Target, a DUF3783 domain-containing protein from Lachnospiraceae: MEQSKILLYNLKSAKGSKIEKLCKRLSIEVKHVVEEEYLNSIGNLAGTLEKKEDNQLNGRTEEAFQDEMFIMVNFTDSLLDQFLKEYRKTHIDSVSLRAIMTPNNQVWNSYELYHELCRERDAMKAFE

Starting binder, a nanobody: EVQLVESGGGLVQAGGSLRLSCVASGIPIASVSLAWYRQPPGNERDWVATISSTRIGYADSVKGRFTVSRDNAKNTLYLQMNSLEPEDTATYYCWDNFFLIWGQGTLVTVSS

Predicted complex (target, then binder):
Amino acid sequence: MEQSKILLYNLKSAKGSKIEKLCKRLSIEVKHVVEEEYLNSIGNLAGTLEKKEDNQLNGRTEEAFQDEMFIMVNFTDSLLDQFLKEYRKTHIDSVSLRAIMTPNNQVWNSYELYHELCRERDAMKAFE
Amino acid sequence: EVQLVESGGGLVQAGGSLRLSCVASGIPIASVSLAWYRQPPGNERDWVATISSTRIGYADSVKGRFTVSRDNAKNTLYLQMNSLEPEDTATYYCWDNFFLIWGQGTLVTVSS
């Protein structure tokens, strides 16, 4: 069986600790992603893709985002339902930037996924 | 209240076509990421396709045969399935990433 994993961004707070505790109860591996890893593909951070060498690190100009975000990796249907139910049941404050890793988005880096999720969040605010 | 309701499934012969619909309530589908997943009998749900305001993606197994689209006026997501194969037999689900909800599913059976 593939190990279920969650990638956490900017969640070293009390909220983050509650999420980690929930993940531990559900046998979900937790990785805190740091700014230095944001240019790596999501799949590389999740352990499903090989890291590609990037000797052009001194060309990076995008500032690290500070918003809370998490990415669910290798969640079965039942685990996803259980995680969401327990999340709500334990009264953990929400994280608006959330995604499931897919074969399509696993090749994106954290900046690309972050910007996509922000667009969705902002569109929902305008809809309300 | 947020809801996703799929329809359009049925029995079709190999090589045939079907169009699935997912009607959304409480979600502005023009601006959010929606996806199709499918669950073959006795298996986990597999990702099929995603459409957002800027991107469309497909699983390798369906590229060139399936097309995802939306009708913003009807708040409806579509999955056009062509050249269907028996391996496409599954219950097809609509998924919303923002609310993390599934529809109830619509069954597609492809006979040889």
């Amino acid at each position: 069986m593939e190990q279920s994993k969650i990638l956490l961004y900017n969640l070293k707070s009390a909220k983050g600790s509650k999420i980690e505790k929930l993940c531990k109860r559900l046998s979900i591996e937790v990785k805190h992603v740091v700014e230095e890893e944001y240019l790596n593909s999501i799949g590389n951070l999740a352990g499903t893709l090989e890291k590609k060498e990037d000797n052009q690190l001194n060309g990076r100009t995008e500032e690290a985002f500070q918003d809370e975000m998490f990415i669910m990796v290798n969640f079965t249907d039942s685990l996803l339902d259980q995680f969401l139910k327990e999340y709500r049941k334990t009264h953990i404050d929400s994280v608006s930037l959330r995604a499931i890793m897919t074969p399509n988005n696993q090749v994106w880096n954290s900046y690309e996924l972050y910007h996509e999720l922000c667009r969705e969040r902002d569109a929902m605010k305008a809809f309300e | 209240e947020v809801q996703l309701v799929e329809s359009g499934g049925g029995l079709v012969q190999a090589g045939g076509s079907l169009r699935l619909s997912c009607v959304a309530s409480g979600i502005p589908i023009a601006s959010v990421s929606l996806a199709w997943y499918r669950q073959p009998p006795g298996n986990e749900r597999d990702w099929v396709a995603t459409i957002s305001s800027t991107r469309i993606g497909y699983a390798d197994s369906v590229k060139g045969r399936f097309t995802v689209s939306r009708d913003n006026a009807k708040n409806t997501l579509y999955l056009q399935m062509n050249s269907l194969e028996p391996e496409d037999t599954a219950t097809y689900y609509c998924w919303d990433n923002f609310f993390l909800i599934w529809g109830q599913g619509t069954l597609v059976t492809v006979s040889s």

The binder's CDR1 lies against target A123, M124 and F127, while CDR2 hydrogen-bonds to target E116. CDR3 reaches target R121 and M124, the strand carrying target R98 and I100, and a hydrophobic patch formed by target M72, L80 and L84.

Numbering is sequential along each chain, not an antibody scheme, and all substitutions are in the binder. Structures and outcomes alike are computed predictions, so experiments might show something different.

## Mutant 1

One would expect V32->I + S53->A + L100->M to bind about as tightly as the starting design. Binder I32 adds contact with target E120, position 53 still only grazes target R119, and methionine meets the same residues as leucine. None of these substitutions is kept.

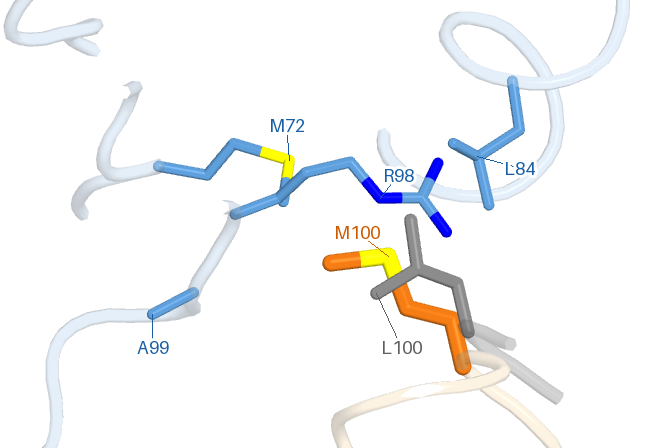
L100->M beside target M72, L84 and R98, with the old side chain gray, the new orange and the target blue. Here and below, any dashes link polar atoms that lie close in one sampled model; the description keeps to bonds found in a majority of the models.

## Mutant 2

Should the binder carry I29->V + S31->N + F98->Y, its predicted affinity rises. Tyrosine retains phenylalanine's contacts and adds packing and a backbone hydrogen bond with target E120. That may explain the gain, though no substitution is isolated. Binder V29 makes no lasting contact, N31 touches only lightly, and I27 now meets target M124. This becomes the best design so far.

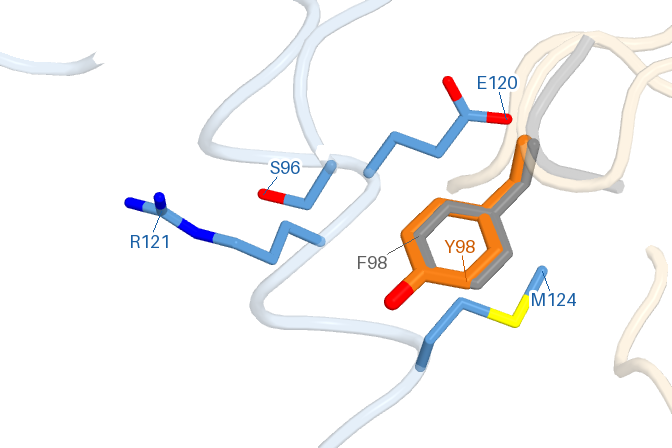
F98->Y beside target E120, R121 and M124.

## Mutant 3

With S53->G + T54->I + Y98->F, the modelled interface is likely worse than that of the best design so far. Isoleucine lacks the hydroxyl that threonine offers target E116, and phenylalanine gives up the bond to target E120. Either loss could contribute.

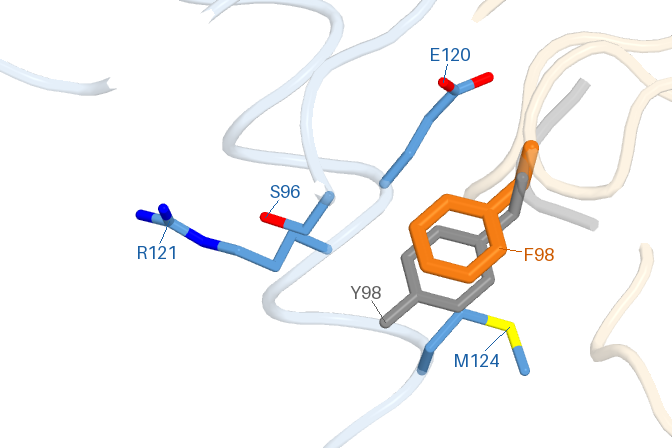
Y98->F beside target E120, R121 and M124.

## Mutant 4

Were the binder to take on W95->N + Y98->I + L100->D, the predicted result would be a large loss of binding. No reliable bound arrangement emerges. Removing two aromatic rings and putting a charge against target M72 and L84 plausibly undermines hydrophobic packing.

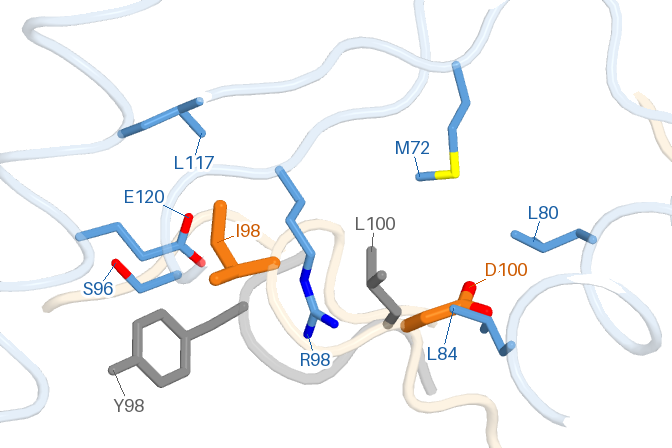
Y98->I + L100->D laid onto the earlier design's pose, near target M72, L84, R98 and E120.

## Mutant 5

The Y98->L + F99->Y mutant is predicted to fall far short of the best design so far. Both original rings rest against target M124, but the mutant's placement is too uncertain to show which change matters.

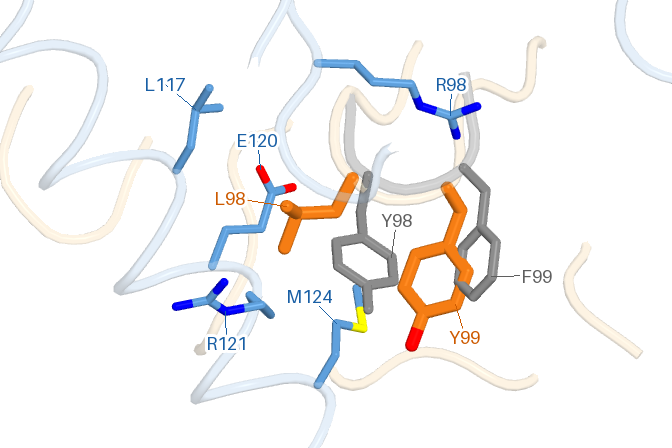
Y98->L + F99->Y laid onto the earlier design's pose, near target E120, R121 and M124.

## Mutant 6

Where V32->Y + R55->N + N97->G is made, computed affinity drops. Binder position 32 leaves target M124, and position 55 trades target W108 and a salt bridge with E112 for a hydrogen bond to target N104. Glycine forfeits asparagine's bonds to target R98 and E120, and binder T54 releases target E116.

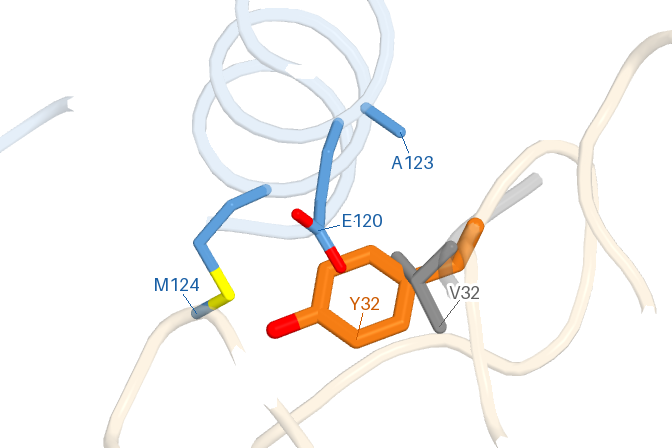
V32->Y beside target E120, A123 and M124.

## Mutant 7

One would expect I27->L + S33->H + Y98->V to bind far more weakly than the best design so far. The new contacts are uncertain, but binder S33 and Y98 both hydrogen-bond with target E120. Histidine may crowd that spot, while valine may leave the ring's space unfilled.

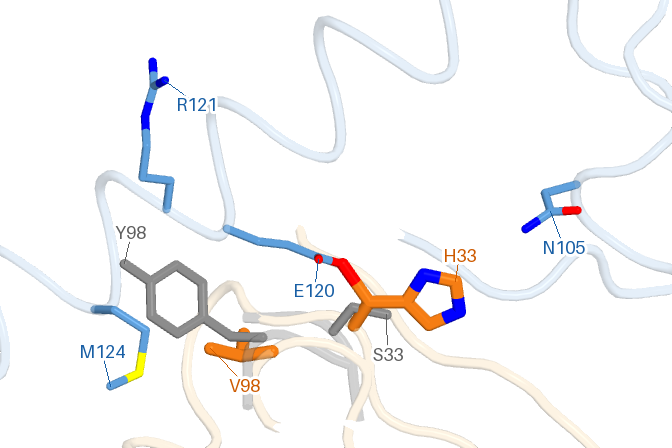
Y98->V + S33->H beside target N105, E120, R121 and M124.

## Mutant 8

Should the binder carry T54->D + G57->A + N97->G, its predicted affinity falls sharply. Alanine gains contact with target N104, but binder positions 52 and 54 lose their hydrogen bonds to target E116, and glycine merely brushes target R98.

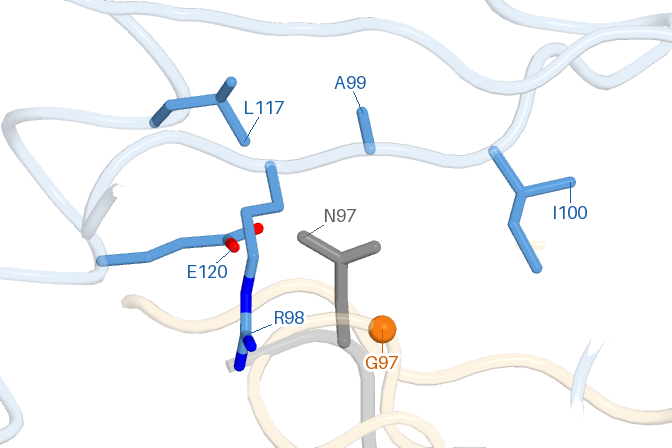
N97->G beside target R98, A99, I100 and E120.

## Mutant 9

With P28->L + F99->H + L100->P, the modelled interface is likely far worse than that of the best design so far. All three original residues make hydrophobic contacts, and proline could also distort CDR3. Without a dependable bound structure, the cause stays open.

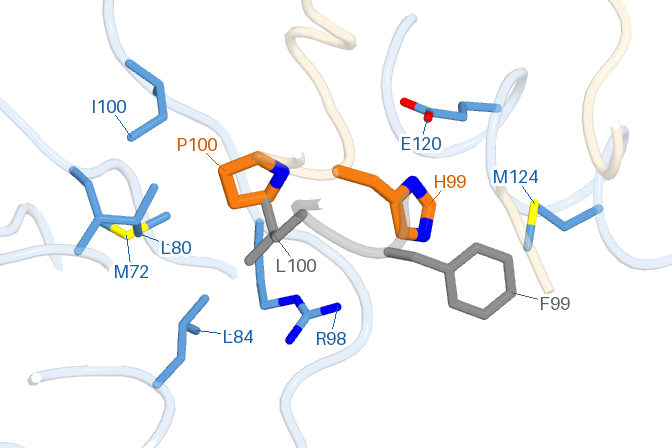
L100->P + F99->H beside target M72, L84, R98 and M124.

## Mutant 10

Were the binder to take on T54->D + N97->G, a large loss of binding would be expected. The pair is thus damaging even without G57->A. Aspartate sits near the likewise negative target E116, suggesting repulsion, and glycine again loses the bonds to target R98 and E120.

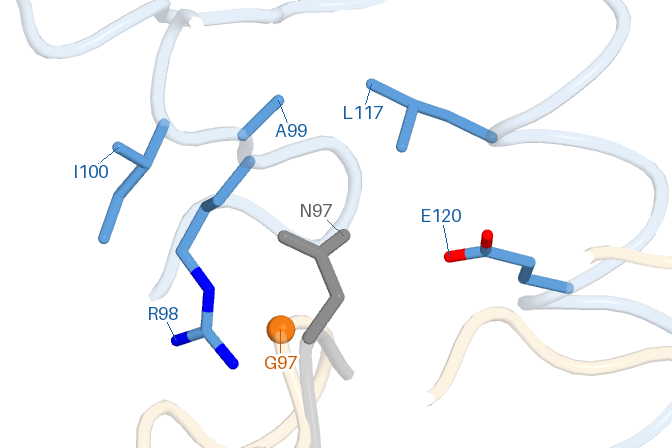
N97->G beside target R98, I100, L117 and E120.

## Mutant 11

With P28->E + S52->G + Y98->F, the binder is predicted to trail the best design so far by a wide margin. Its placement is unresolved, but the replaced residues supply packing against target M124 and F127 and hydrogen bonds to target E116 and E120.

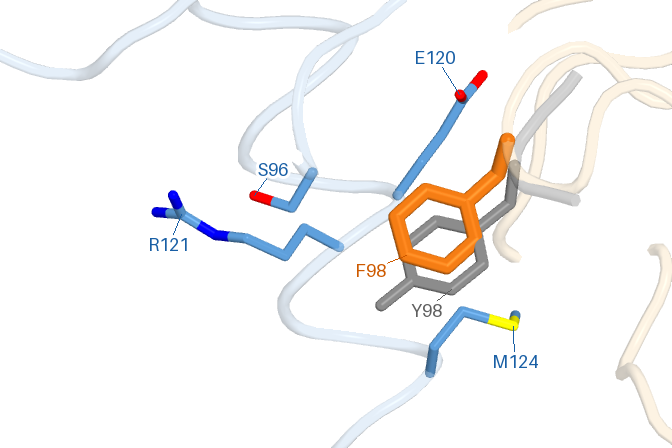
Y98->F beside target S96, E120, R121 and M124.

## Mutant 12

Where T54->S + G57->N + L100->V is made, computed affinity falls steeply. No trustworthy contacts are available to explain this. Valine may be too short for target M72 and L84, or asparagine may crowd target N104.

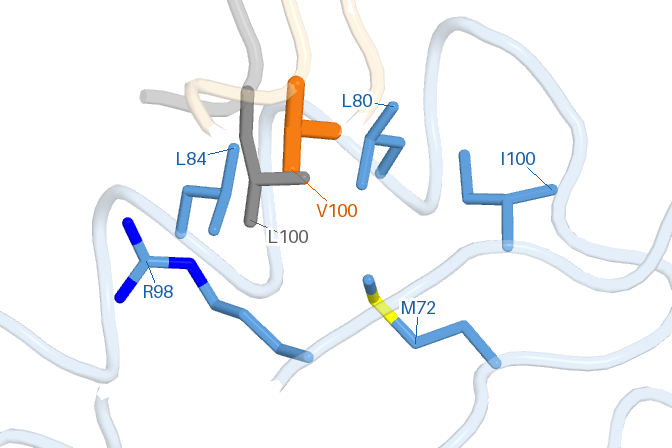
L100->V beside target M72, L80 and L84.

## Mutant 13

One would expect V32->I + Y98->W + L100->W to bind far more tightly than the best design so far. Binder W100 keeps leucine's partners and also reaches target L80 and I100, suggesting that its broad ring fills the hydrophobic patch better. Binder W98 still lies against target E120, R121 and M124, though without tyrosine's backbone hydrogen bonds, and binder I32 keeps valine's contacts. In CDR2, S53 gains a backbone bond to target E116 as S52 loses its bond. The credit cannot be divided, and all three substitutions are carried forward.

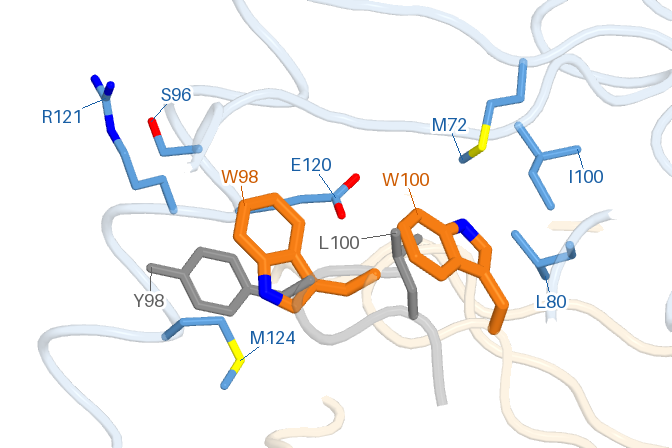
Y98->W + L100->W beside target M72, L80, I100, E120, R121 and M124.

## Mutant 14

Should the binder carry I27->V + F99->L, its predicted affinity drops greatly. Valine settles against target M124, but leucine loses phenylalanine's contact there, and binder N97 loses its hold on target A99 and I100. The ring may therefore help position CDR3.

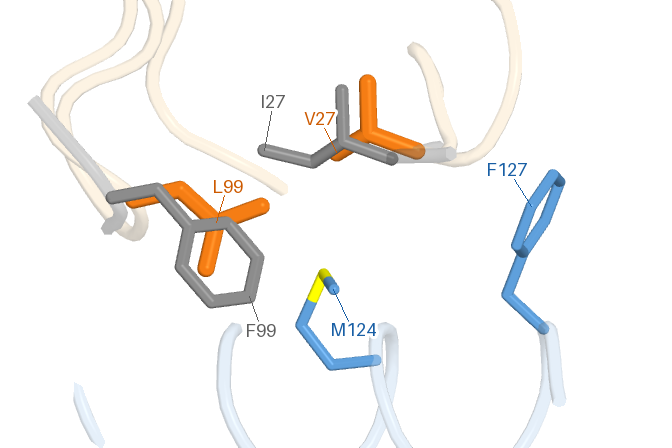
I27->V + F99->L beside target M124 and F127.

## Mutant 15

With L34->M + S53->A, the modelled interface is likely better than that of the best design so far. Alanine gives up serine's side-chain hydrogen bonds, but keeps the backbone bond to target E116 and rests against target R119. Binder S52 and T54 gain bonds to target E116, so CDR2 may sit better overall. Binder M34 has no stable target contact but could act indirectly. Both substitutions are kept.

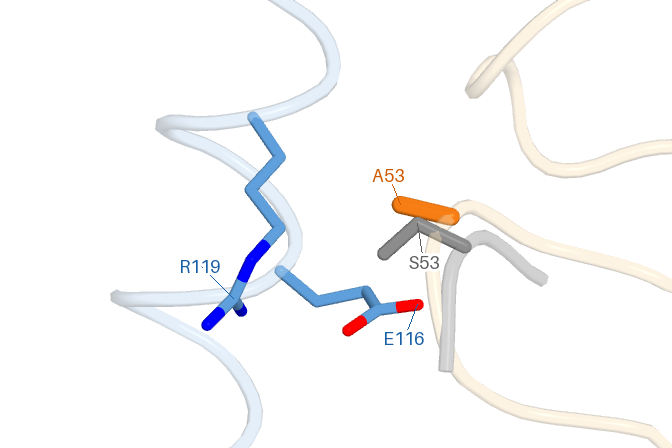
S53->A beside target E116 and R119.

## Mutant 16

Were the binder to take on S52->P + R55->Y + N97->D, the predicted result would be much weaker binding. CDR2 loses the salt bridge to target E112 and the bonds from positions 52 and 54 to target E116. Aspartate also drops asparagine's bond to the backbone of target I100. New bonds from binder S33 apparently cannot compensate.

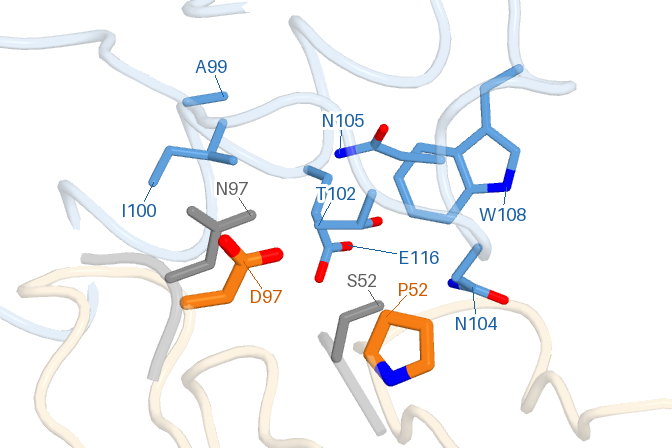
N97->D + S52->P beside target I100, W108 and E116.

## Mutant 17

The P28->D + N31->S + T54->D mutant is predicted to perform far below the best design so far. Its bound geometry is uncertain, but one aspartate would face hydrophobic target M124 and F127 and the other acidic target E116, both plausibly poor settings for a negative charge.

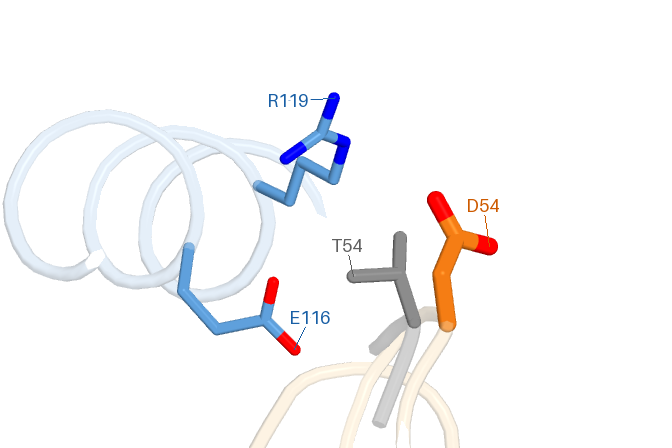
T54->D laid onto the earlier design's pose, near target E116 and R119.

## What the target wants

The best design overall is mutant 15: EVQLVESGGGLVQAGGSLRLSCVASGIPVANISMAWYRQPPGNERDWVATISATRIGYADSVKGRFTVSRDNAKNTLYLQMNSLEPEDTATYYCWDNWFWIWGQGTLVTVSS

It carries I29->V + S31->N + V32->I + L34->M + S53->A + F98->W + L100->W and is predicted to bind far better than the start, with a confidently modelled interface.

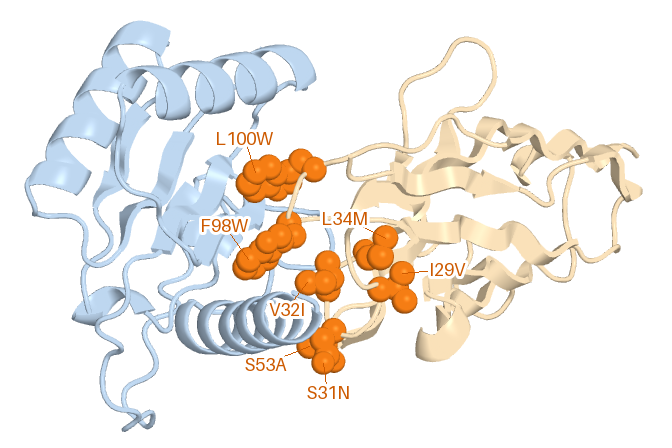
The whole final complex, with the target pale blue, the binder pale orange and side chains that differ from the start as orange spheres.

The predictions favor large aromatic side chains in CDR3: W100 on the patch around target M72, L80 and L84, W98 against target E120, R121 and M124, and W95 and F99 retained. Nonpolar binder P28 and I32 add to the cover over target M124.

They also favor keeping specific polar partners: binder N97 for the backbone of target I100, the small hydroxyl-bearing S52 and T54 for target E116, and R55 for target E112. Binder R45, never varied, pairs with target D77.

Mutants fare poorly in the predictions when they shrink the hydrophobic CDR3 residues, replace binder N97, or put acids at binder positions 28, 54 or 100. Because every mutant combines substitutions, these preferences for individual positions remain inferences.